Scientist: The target is a TIGR02266 family protein from a Pseudomonadota bacterium, possibly just one domain, and the binder is a nanobody.

Target: MSGEAFPSKREHERLPITLTVNYRTDMDFLNAAAKDISLGGMFLKALSPLPEGTELNLCFNIPEIPIEFCVKAEIIWAVSSAEADYEKDCGMGLKFINLSKERSKQLEDYINKKLEI

Starting nanobody: QVQLVESGGGSVQAGGSLRLSCAASGSISSLRALGWFRQAPGKEREGVAALDQKRGTTYYANSVKGRFTVSLDNAKNTVYLQMNSLKPEDTALYYCAAAYGFDGPFGSDSRVTYWGQGTQVTVSA

Predicted starting complex, target first:
Amino acid sequence: MSGEAFPSKREHERLPITLTVNYRTDMDFLNAAAKDISLGGMFLKALSPLPEGTELNLCFNIPEIPIEFCVKAEIIWAVSSAEADYEKDCGMGLKFINLSKERSKQLEDYINKKLEI
Amino acid sequence: QVQLVESGGGSVQAGGSLRLSCAASGSISSLRALGWFRQAPGKEREGVAALDQKRGTTYYANSVKGRFTVSLDNAKNTVYLQMNSLKPEDTALYYCAAAYGFDGPFGSDSRVTYWGQGTQVTVSA
């Protein structure tokens, strides 16, 4: 079976950080705690996550960056309390869809600074 | 709760092959990402190969693509890493890993839920 190459470490580097994220689906307006962030996405903690494939519009603030990040994202995996051994593992992984070049640079610089790379 | 136990490591000459096995105790059906990391002396641990068991896709580090194959035998509850055309640069401690999420290969080490203890692979010139 042919496989894919791993993305670069830079794009996948995850910063452990707690952020309050507000998000909107077609039907609901919700908030959740993100527990990490990368250039390509974040993990939102939730005991009853939304299903894989759901598209979201989400907004959050990052410490030391005076602007609000608003971006479309897709849930690419989800694990509920019925499936996981521990509550800390419950939640959903998001992939950013349309993060602008400017916002991507701001986020990359922040992550690199905090990880000292 | 899941325990992962690796086996199949050892010493081999360059150009040789080895097959690593990772036997799981307990159910791994909810652990979407199954795969392998390795750590050479003095280096950071790196992802080697991963399987998204829901989508059936596989991912490989560029340095091993075309030489290594990751697979799962559901009946044996065992993850394999077939390593062909081995090079001295493949010398490392190899770890089996499992995670609930799959953000690319494994995102980062902090997303791994269960680790094995590791099995040594040594490739001599």
């Amino acid at each position: 079976m042919s496989g894919e190459a791993f993305p670069s470490k830079r794009e996948h580097e995850r910063l452990p950080i707690t952020l309050t994220v507000n998000y909107r689906t077609d039907m609901d307006f919700l908030n959740a705690a993100a527990k990490d962030i990368s250039l390509g996405g974040m993990f939102l903690k939730a005991l009853s996550p939304l299903p894989e494939g759901t598209e979201l519009n989400l907004c959050f603030n990052i410490p030391e960056i005076p602007i609000e990040f608003c971006v479309k994202a897709e849930i690419i995996w989800a694990v509920s309390s019925a499936e996981a051994d521990y509550e800390k593992d419950c939640g959903m992984g998001l992939k950013f869809i349309n993060l602008s070049k400017e916002r991507s640079k701001q986020l990359e610089d922040y992550i690199n600074k905090k990880l000292e790379i | 709760q899941v325990q992962l136990v690796e086996s199949g490591g050892g010493s081999v000459q360059a150009g040789g092959s080895l097959r690593l096995s990772c036997a799981a105790s307990g159910s791994i059906s909810s652990l979407r990402a199954l795969g392998w990391f390795r750590q050479a002396p003095g280096k950071e641990r790196e992802g080697v190969a991963a399987l998204d068991q829901k989508r059936g896709t596989t991912y490989y580090a560029n340095s091993v693509k075309g030489r290594f194959t990751v697979s799962l035998d559901n009946a044996k509850n065992t993850v394999y890493l077939q390593m062909n055309s081995l090079k001295p640069e493949d010398t490392a401690l190899y770890y089996c890993a499992a995670a609930y999420g799959f953000d690319g290969p494994f995102g980062s080490d902090s997303r791994v839920t269960y680790w094995g203890q590791g099995t040594q692979v040594t490739v001599s010139a």

Where is the site?

Colleague: It spans the target's N-terminal stretch, the strands bearing Asp36 and Trp77, and an acidic loop around Asp85. Numbering is sequential along each chain. All structures and outcomes here are computed, not measured, and may be mistaken.

Scientist: Does Phe102Pro + Gly104Thr, in CDR3, give the nanobody better affinity?

Colleague: No, about equal predicted affinity, so we keep the starting design. Proline rests against target Trp77, which phenylalanine only grazed, while position 104 stays unengaged. Small gains and losses elsewhere may cancel.

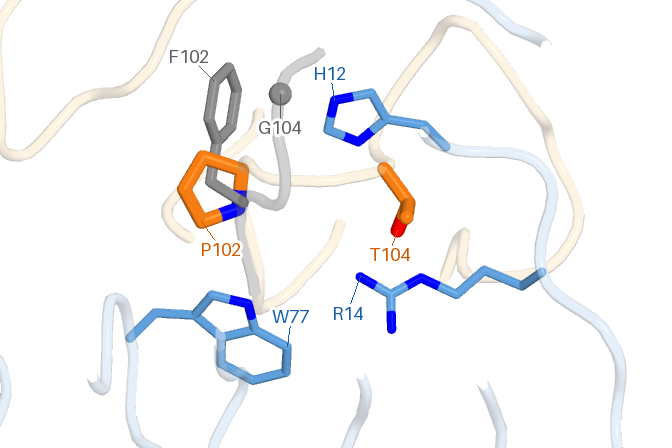
Phe102Pro + Gly104Thr near target His12, Arg14 and Trp77, with old side chains gray, new ones orange and target residues blue. Only one of the repeated predictions is pictured each time, with dashes for its possible hydrogen bonds; the description keeps to bonds found in a majority of the models.

Scientist: Would Gly107Leu, also in CDR3, change binding?

Colleague: Yes, it is predicted to bind more strongly and becomes the current lead. Glycine brushed target His12 and leucine makes no lasting contact, so the contacts don't explain it. Perhaps replacing flexible glycine steadies the loop.

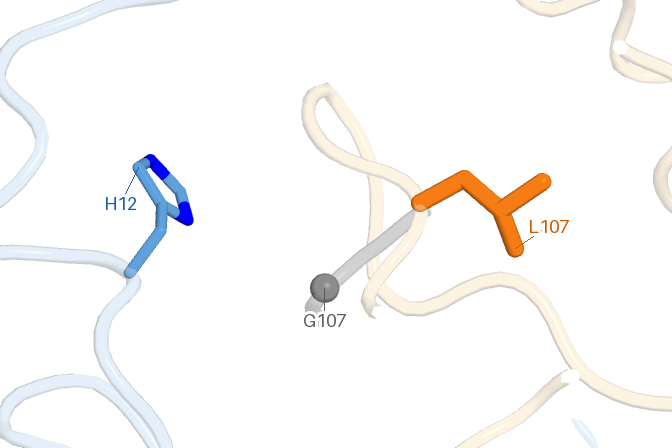
Gly107Leu with target His12.

Scientist: Would Gly101Phe in that loop tighten or loosen the grip?

Colleague: Loosen it greatly, by prediction. Glycine lay just against target Trp77, and with phenylalanine no reliable binding arrangement emerges. There may be no room for a ring.

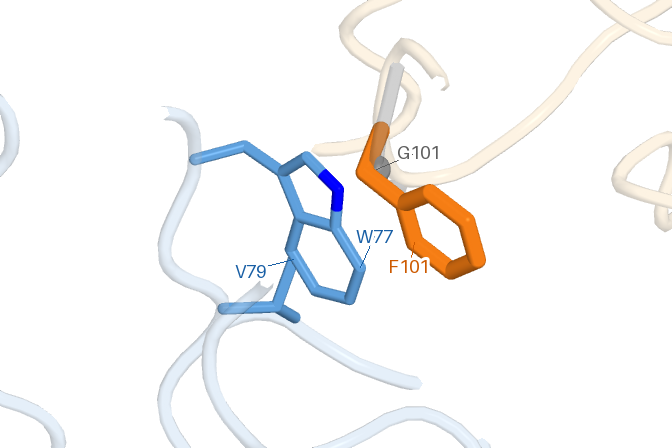
Gly101Phe with target Trp77 and Val79.

Scientist: So if I introduce Thr113Ala, late in CDR3, does binding go down?

Colleague: Yes, predicted binding drops. Threonine lay against target Tyr86 and Asp89 and hydrogen-bonded to the latter. Alanine, smaller and without a hydroxyl, does neither. Binder Asp103 also loses its hydrogen bond to target Trp77, though binder Phe102 gains a backbone one.

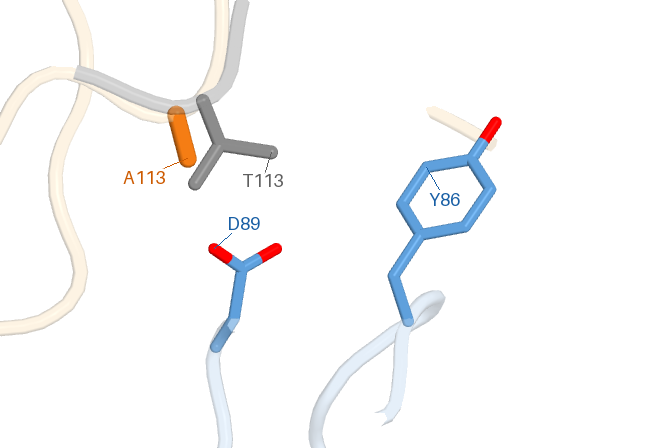
Thr113Ala with target Tyr86 and Asp89.

Scientist: Evaluate Arg111Gly in CDR3: better binder, worse binder, or equivalent?

Colleague: A far worse predicted binder. Arginine formed a salt bridge with target Asp36 and leaned on Trp77 and Arg14, despite the latter's like charge. Glycine can supply neither charge nor reach, and the complex becomes uncertain.

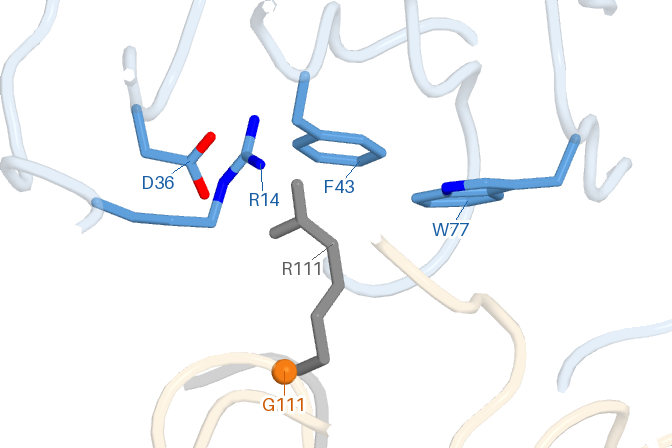
Arg111Gly laid onto the earlier design's pose, with target Arg14, Asp36, Phe43 and Trp77.

Scientist: Does Phe102Tyr + Asp103Val improve on the current lead's affinity?

Colleague: No, poorer predicted affinity. Tyrosine sits more firmly against target Ile76 and Trp77, but valine gives up aspartate's salt bridge to Arg14 and hydrogen bond to Trp77. Binder Arg111 also loses contact with those last two. I suspect the missing acid, though the replacements came together.

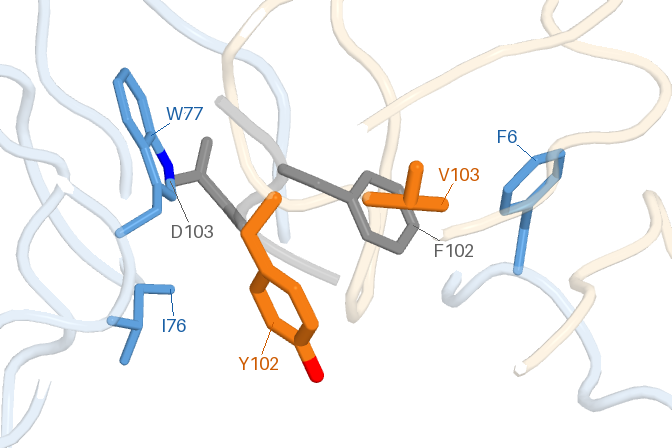
Phe102Tyr + Asp103Val with target Phe6, Ile76 and Trp77, the old binder laid onto the new pose.

Scientist: Would Thr58Met in CDR2 + Arg111Tyr make any difference?

Colleague: Yes, far weaker predicted binding, with no dependable placement on the target. Thr58 paired its backbone with target Glu4, which methionine could in principle do too. Tyrosine cannot replace the salt bridge to target Asp36, making it the likelier cause, as the glycine result also suggests.

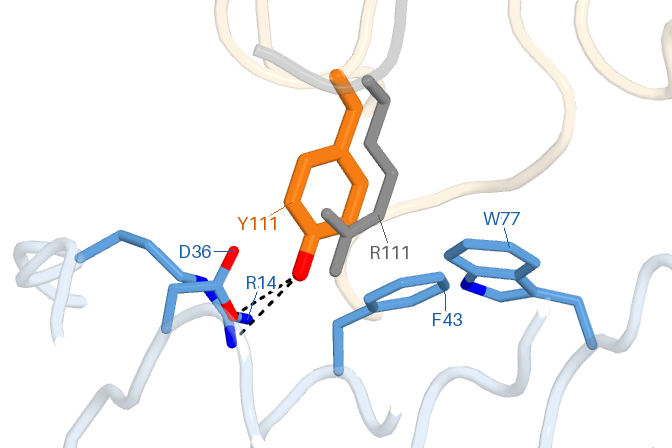
Arg111Tyr with target Arg14, Asp36, Phe43 and Trp77.

Scientist: Would Thr58His + Gly104Met tighten or loosen the grip?

Colleague: Loosen it, in the model. Histidine retains the backbone bond to target Glu4, and methionine grazes Pro7 where glycine made no contact. Binder Arg111 stops leaning on target Arg14, but these small shifts don't identify a cause.

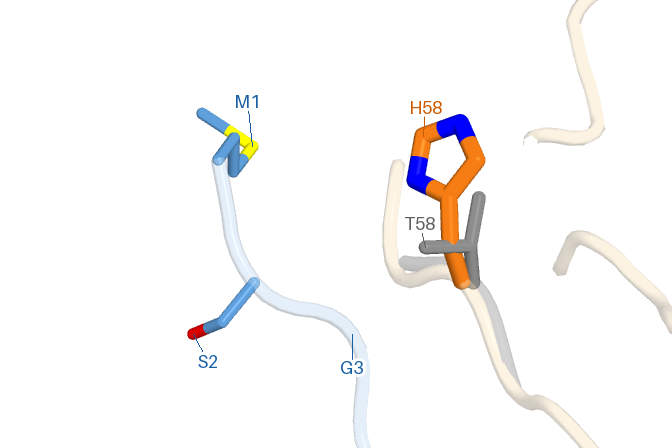
Thr58His with target Met1, Ser2 and Gly3.

Scientist: If I introduce Gly101Leu + Phe102Tyr, does binding go down?

Colleague: Yes, the prediction falls steeply, and no trustworthy complex forms. Both original residues lightly touched target Trp77. Tyr102 found a place in an earlier step, while both bulky replacements at 101 have upset the fit, so I infer crowding there.

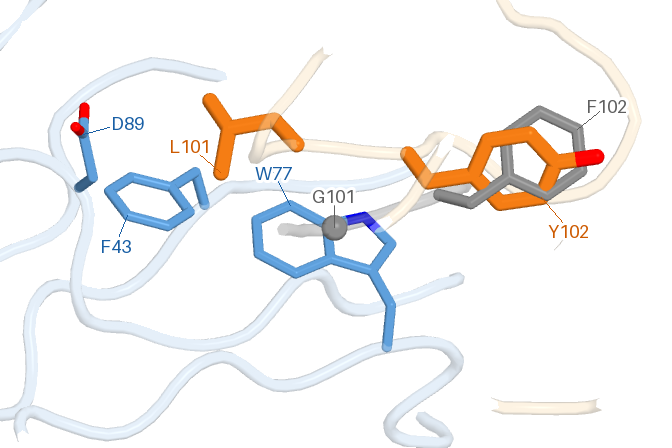
Gly101Leu + Phe102Tyr with target Phe43, Trp77 and Asp89.

Scientist: Evaluate Phe106Val + Ser108Asp, both in CDR3.

Colleague: Equivalent by prediction, so neither is kept. Valine keeps phenylalanine's contact with target His12 and adds Phe6 and Pro7. Aspartate reaches target Arg14, which serine did not, but forms no salt bridge. The added contacts bring no apparent benefit.

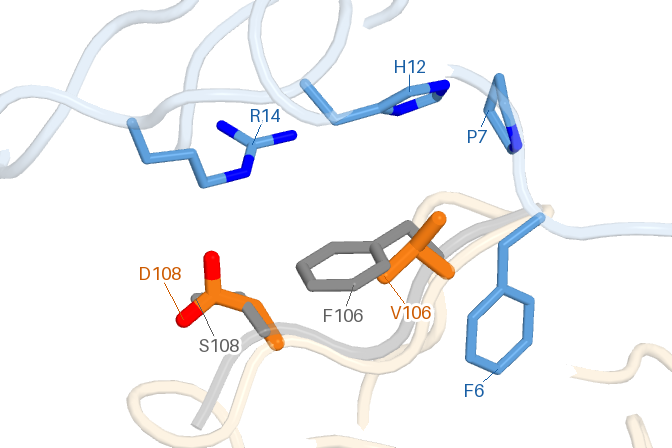
Phe106Val + Ser108Asp with target Phe6, Pro7, His12 and Arg14.

Scientist: Does Leu31Phe in CDR1 + Ser108Asp give better affinity?

Colleague: Yes, better predicted affinity, and both join the current lead. Neither residue at 31 holds onto the target, and Asp108 merely skims Arg14. Phenylalanine might support the binder's loops, or the acid might suit the nearby positive charge, but neither replacement can be credited alone.

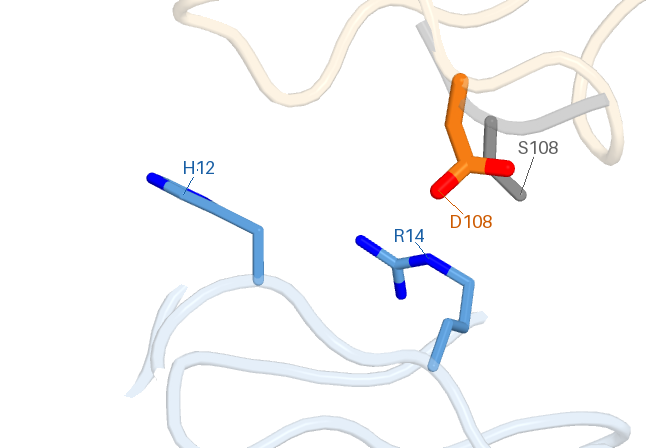
Ser108Asp with target His12 and Arg14.

Scientist: Would Phe106Glu leave it binding any differently?

Colleague: No, essentially no differently in the prediction, so it is set aside. Phenylalanine has no stable contact in the current lead, whereas glutamate lies against target Phe6, and binder Asp108 gains salt bridges to target Arg10 and Arg14. The cost of pulling charges from water may offset those gains.

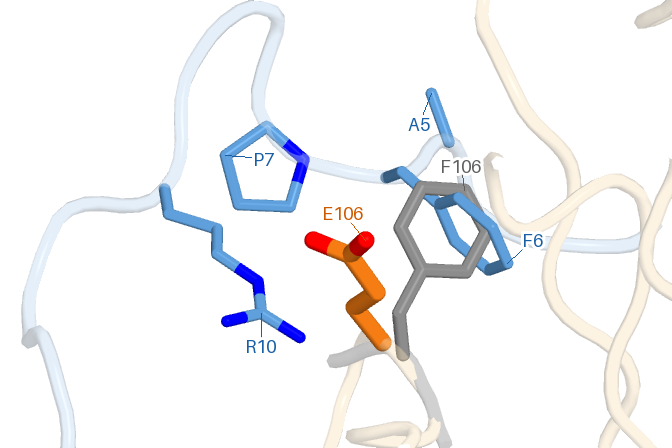
Phe106Glu with target Ala5, Phe6, Pro7 and Arg10.

Scientist: Would Thr113Ser tighten or loosen the grip?

Colleague: Loosen it, as modelled. Serine hydrogen-bonds to target Asp89, which threonine now only brushes, but binder Tyr100 loses its bond to the backbone of target Asp85. Since alanine also fared worse, threonine's branched shape may help position the loop.

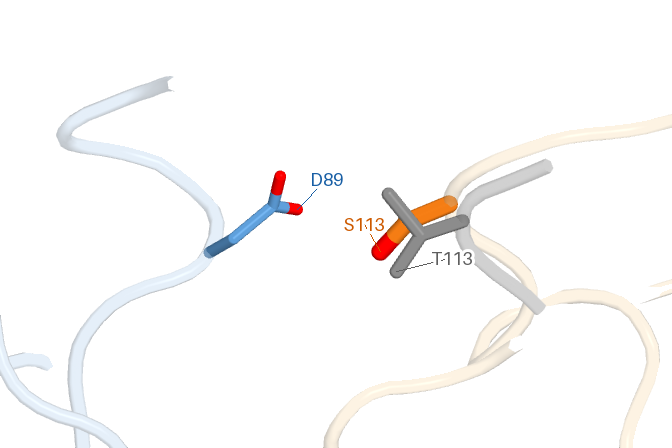
Thr113Ser with target Asp89.

Scientist: If I introduce Ser30Arg in CDR1 + Phe106Glu, does binding go down?

Colleague: No, predicted binding goes up, and this becomes the current lead. Serine scarcely reached target Glu83. Arginine lies along it, hydrogen-bonds to its backbone and forms a salt bridge with Asp85. Glu106 meets target Phe6 and Arg10, and binder Asp108 again bridges both target arginines. Because Phe106Glu alone was neutral, the long positive side chain at the acidic loop probably drives the gain.

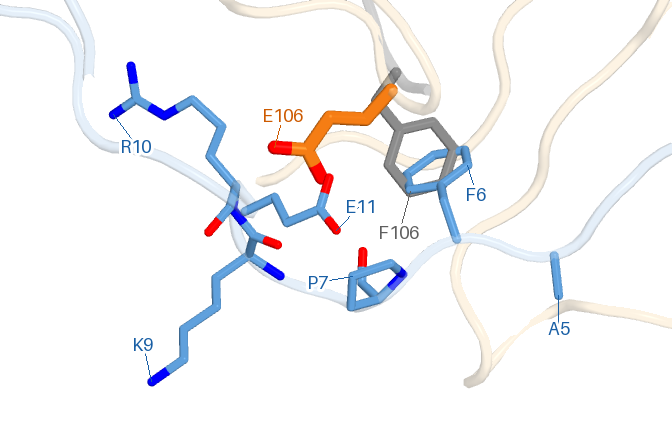
Phe106Glu with target Ala5, Phe6, Pro7, Lys9, Arg10 and Glu11.

Scientist: Evaluate Tyr59Phe in CDR2.

Colleague: An equivalent predicted binder, so tyrosine stays. Either ring rests on target Glu4 and Phe6, suggesting the hydroxyl adds little.

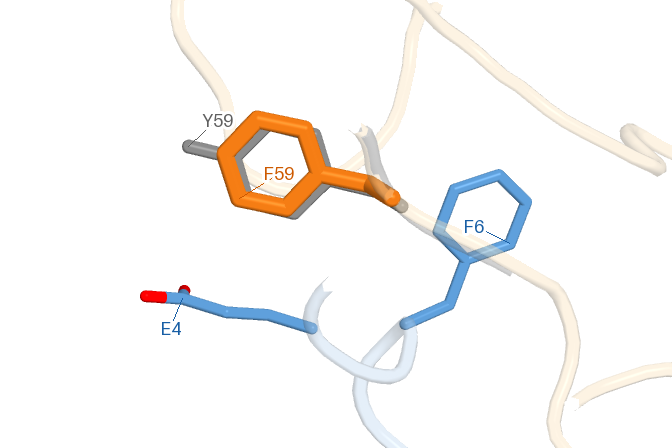
Tyr59Phe with target Glu4 and Phe6.

Scientist: Does Asp52Asn in CDR2 + Phe102Trp give better affinity?

Colleague: No, about equal predicted affinity, and the current lead stands. Position 52 stays clear of the target, and tryptophan only skims target Ile76 and Trp77, as phenylalanine did. A few polar contacts disappear, including binder Lys54's salt bridge to target Glu52, without evident cost.

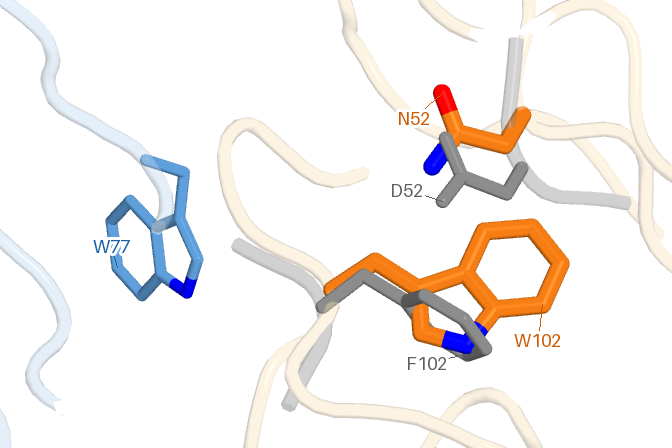
Asp52Asn + Phe102Trp with target Trp77.

Scientist: Which design comes out best overall?

Colleague: The one carrying Ser30Arg + Leu31Phe + Phe106Glu + Gly107Leu + Ser108Asp. It is predicted to bind far better than the starting nanobody, with moderate confidence in its interface.

Its sequence: QVQLVESGGGSVQAGGSLRLSCAASGSISRFRALGWFRQAPGKEREGVAALDQKRGTTYYANSVKGRFTVSLDNAKNTVYLQMNSLKPEDTALYYCAAAYGFDGPELDDSRVTYWGQGTQVTVSA

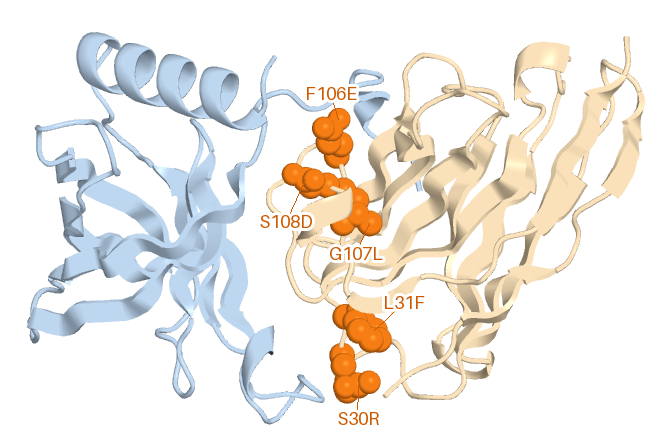
The whole final complex, with the target pale blue, the binder pale orange and side chains that differ from the start as orange spheres.

Scientist: What does this target want from a binder?

Colleague: The predictions favor charges matched to each patch: binder Arg111 at target Asp36 and Trp77, Arg30 at the acidic loop, and acids at 103 and probably 108 facing the target's Arg14 and Arg10 region. Binder residues 58 and 60 pair their backbones with the target's N-terminal strand, a ring at 59 covers Phe6, and Tyr100 lies across Val79 and the acidic loop.

They also favor glycine at binder position 101, threonine at 113 and leucine at 107, although that leucine has no clear target partner. Positions 102 and 106 appear tolerant. They argue against bulk at 101, trimming Thr113, or giving up the charge at 111 and probably 103.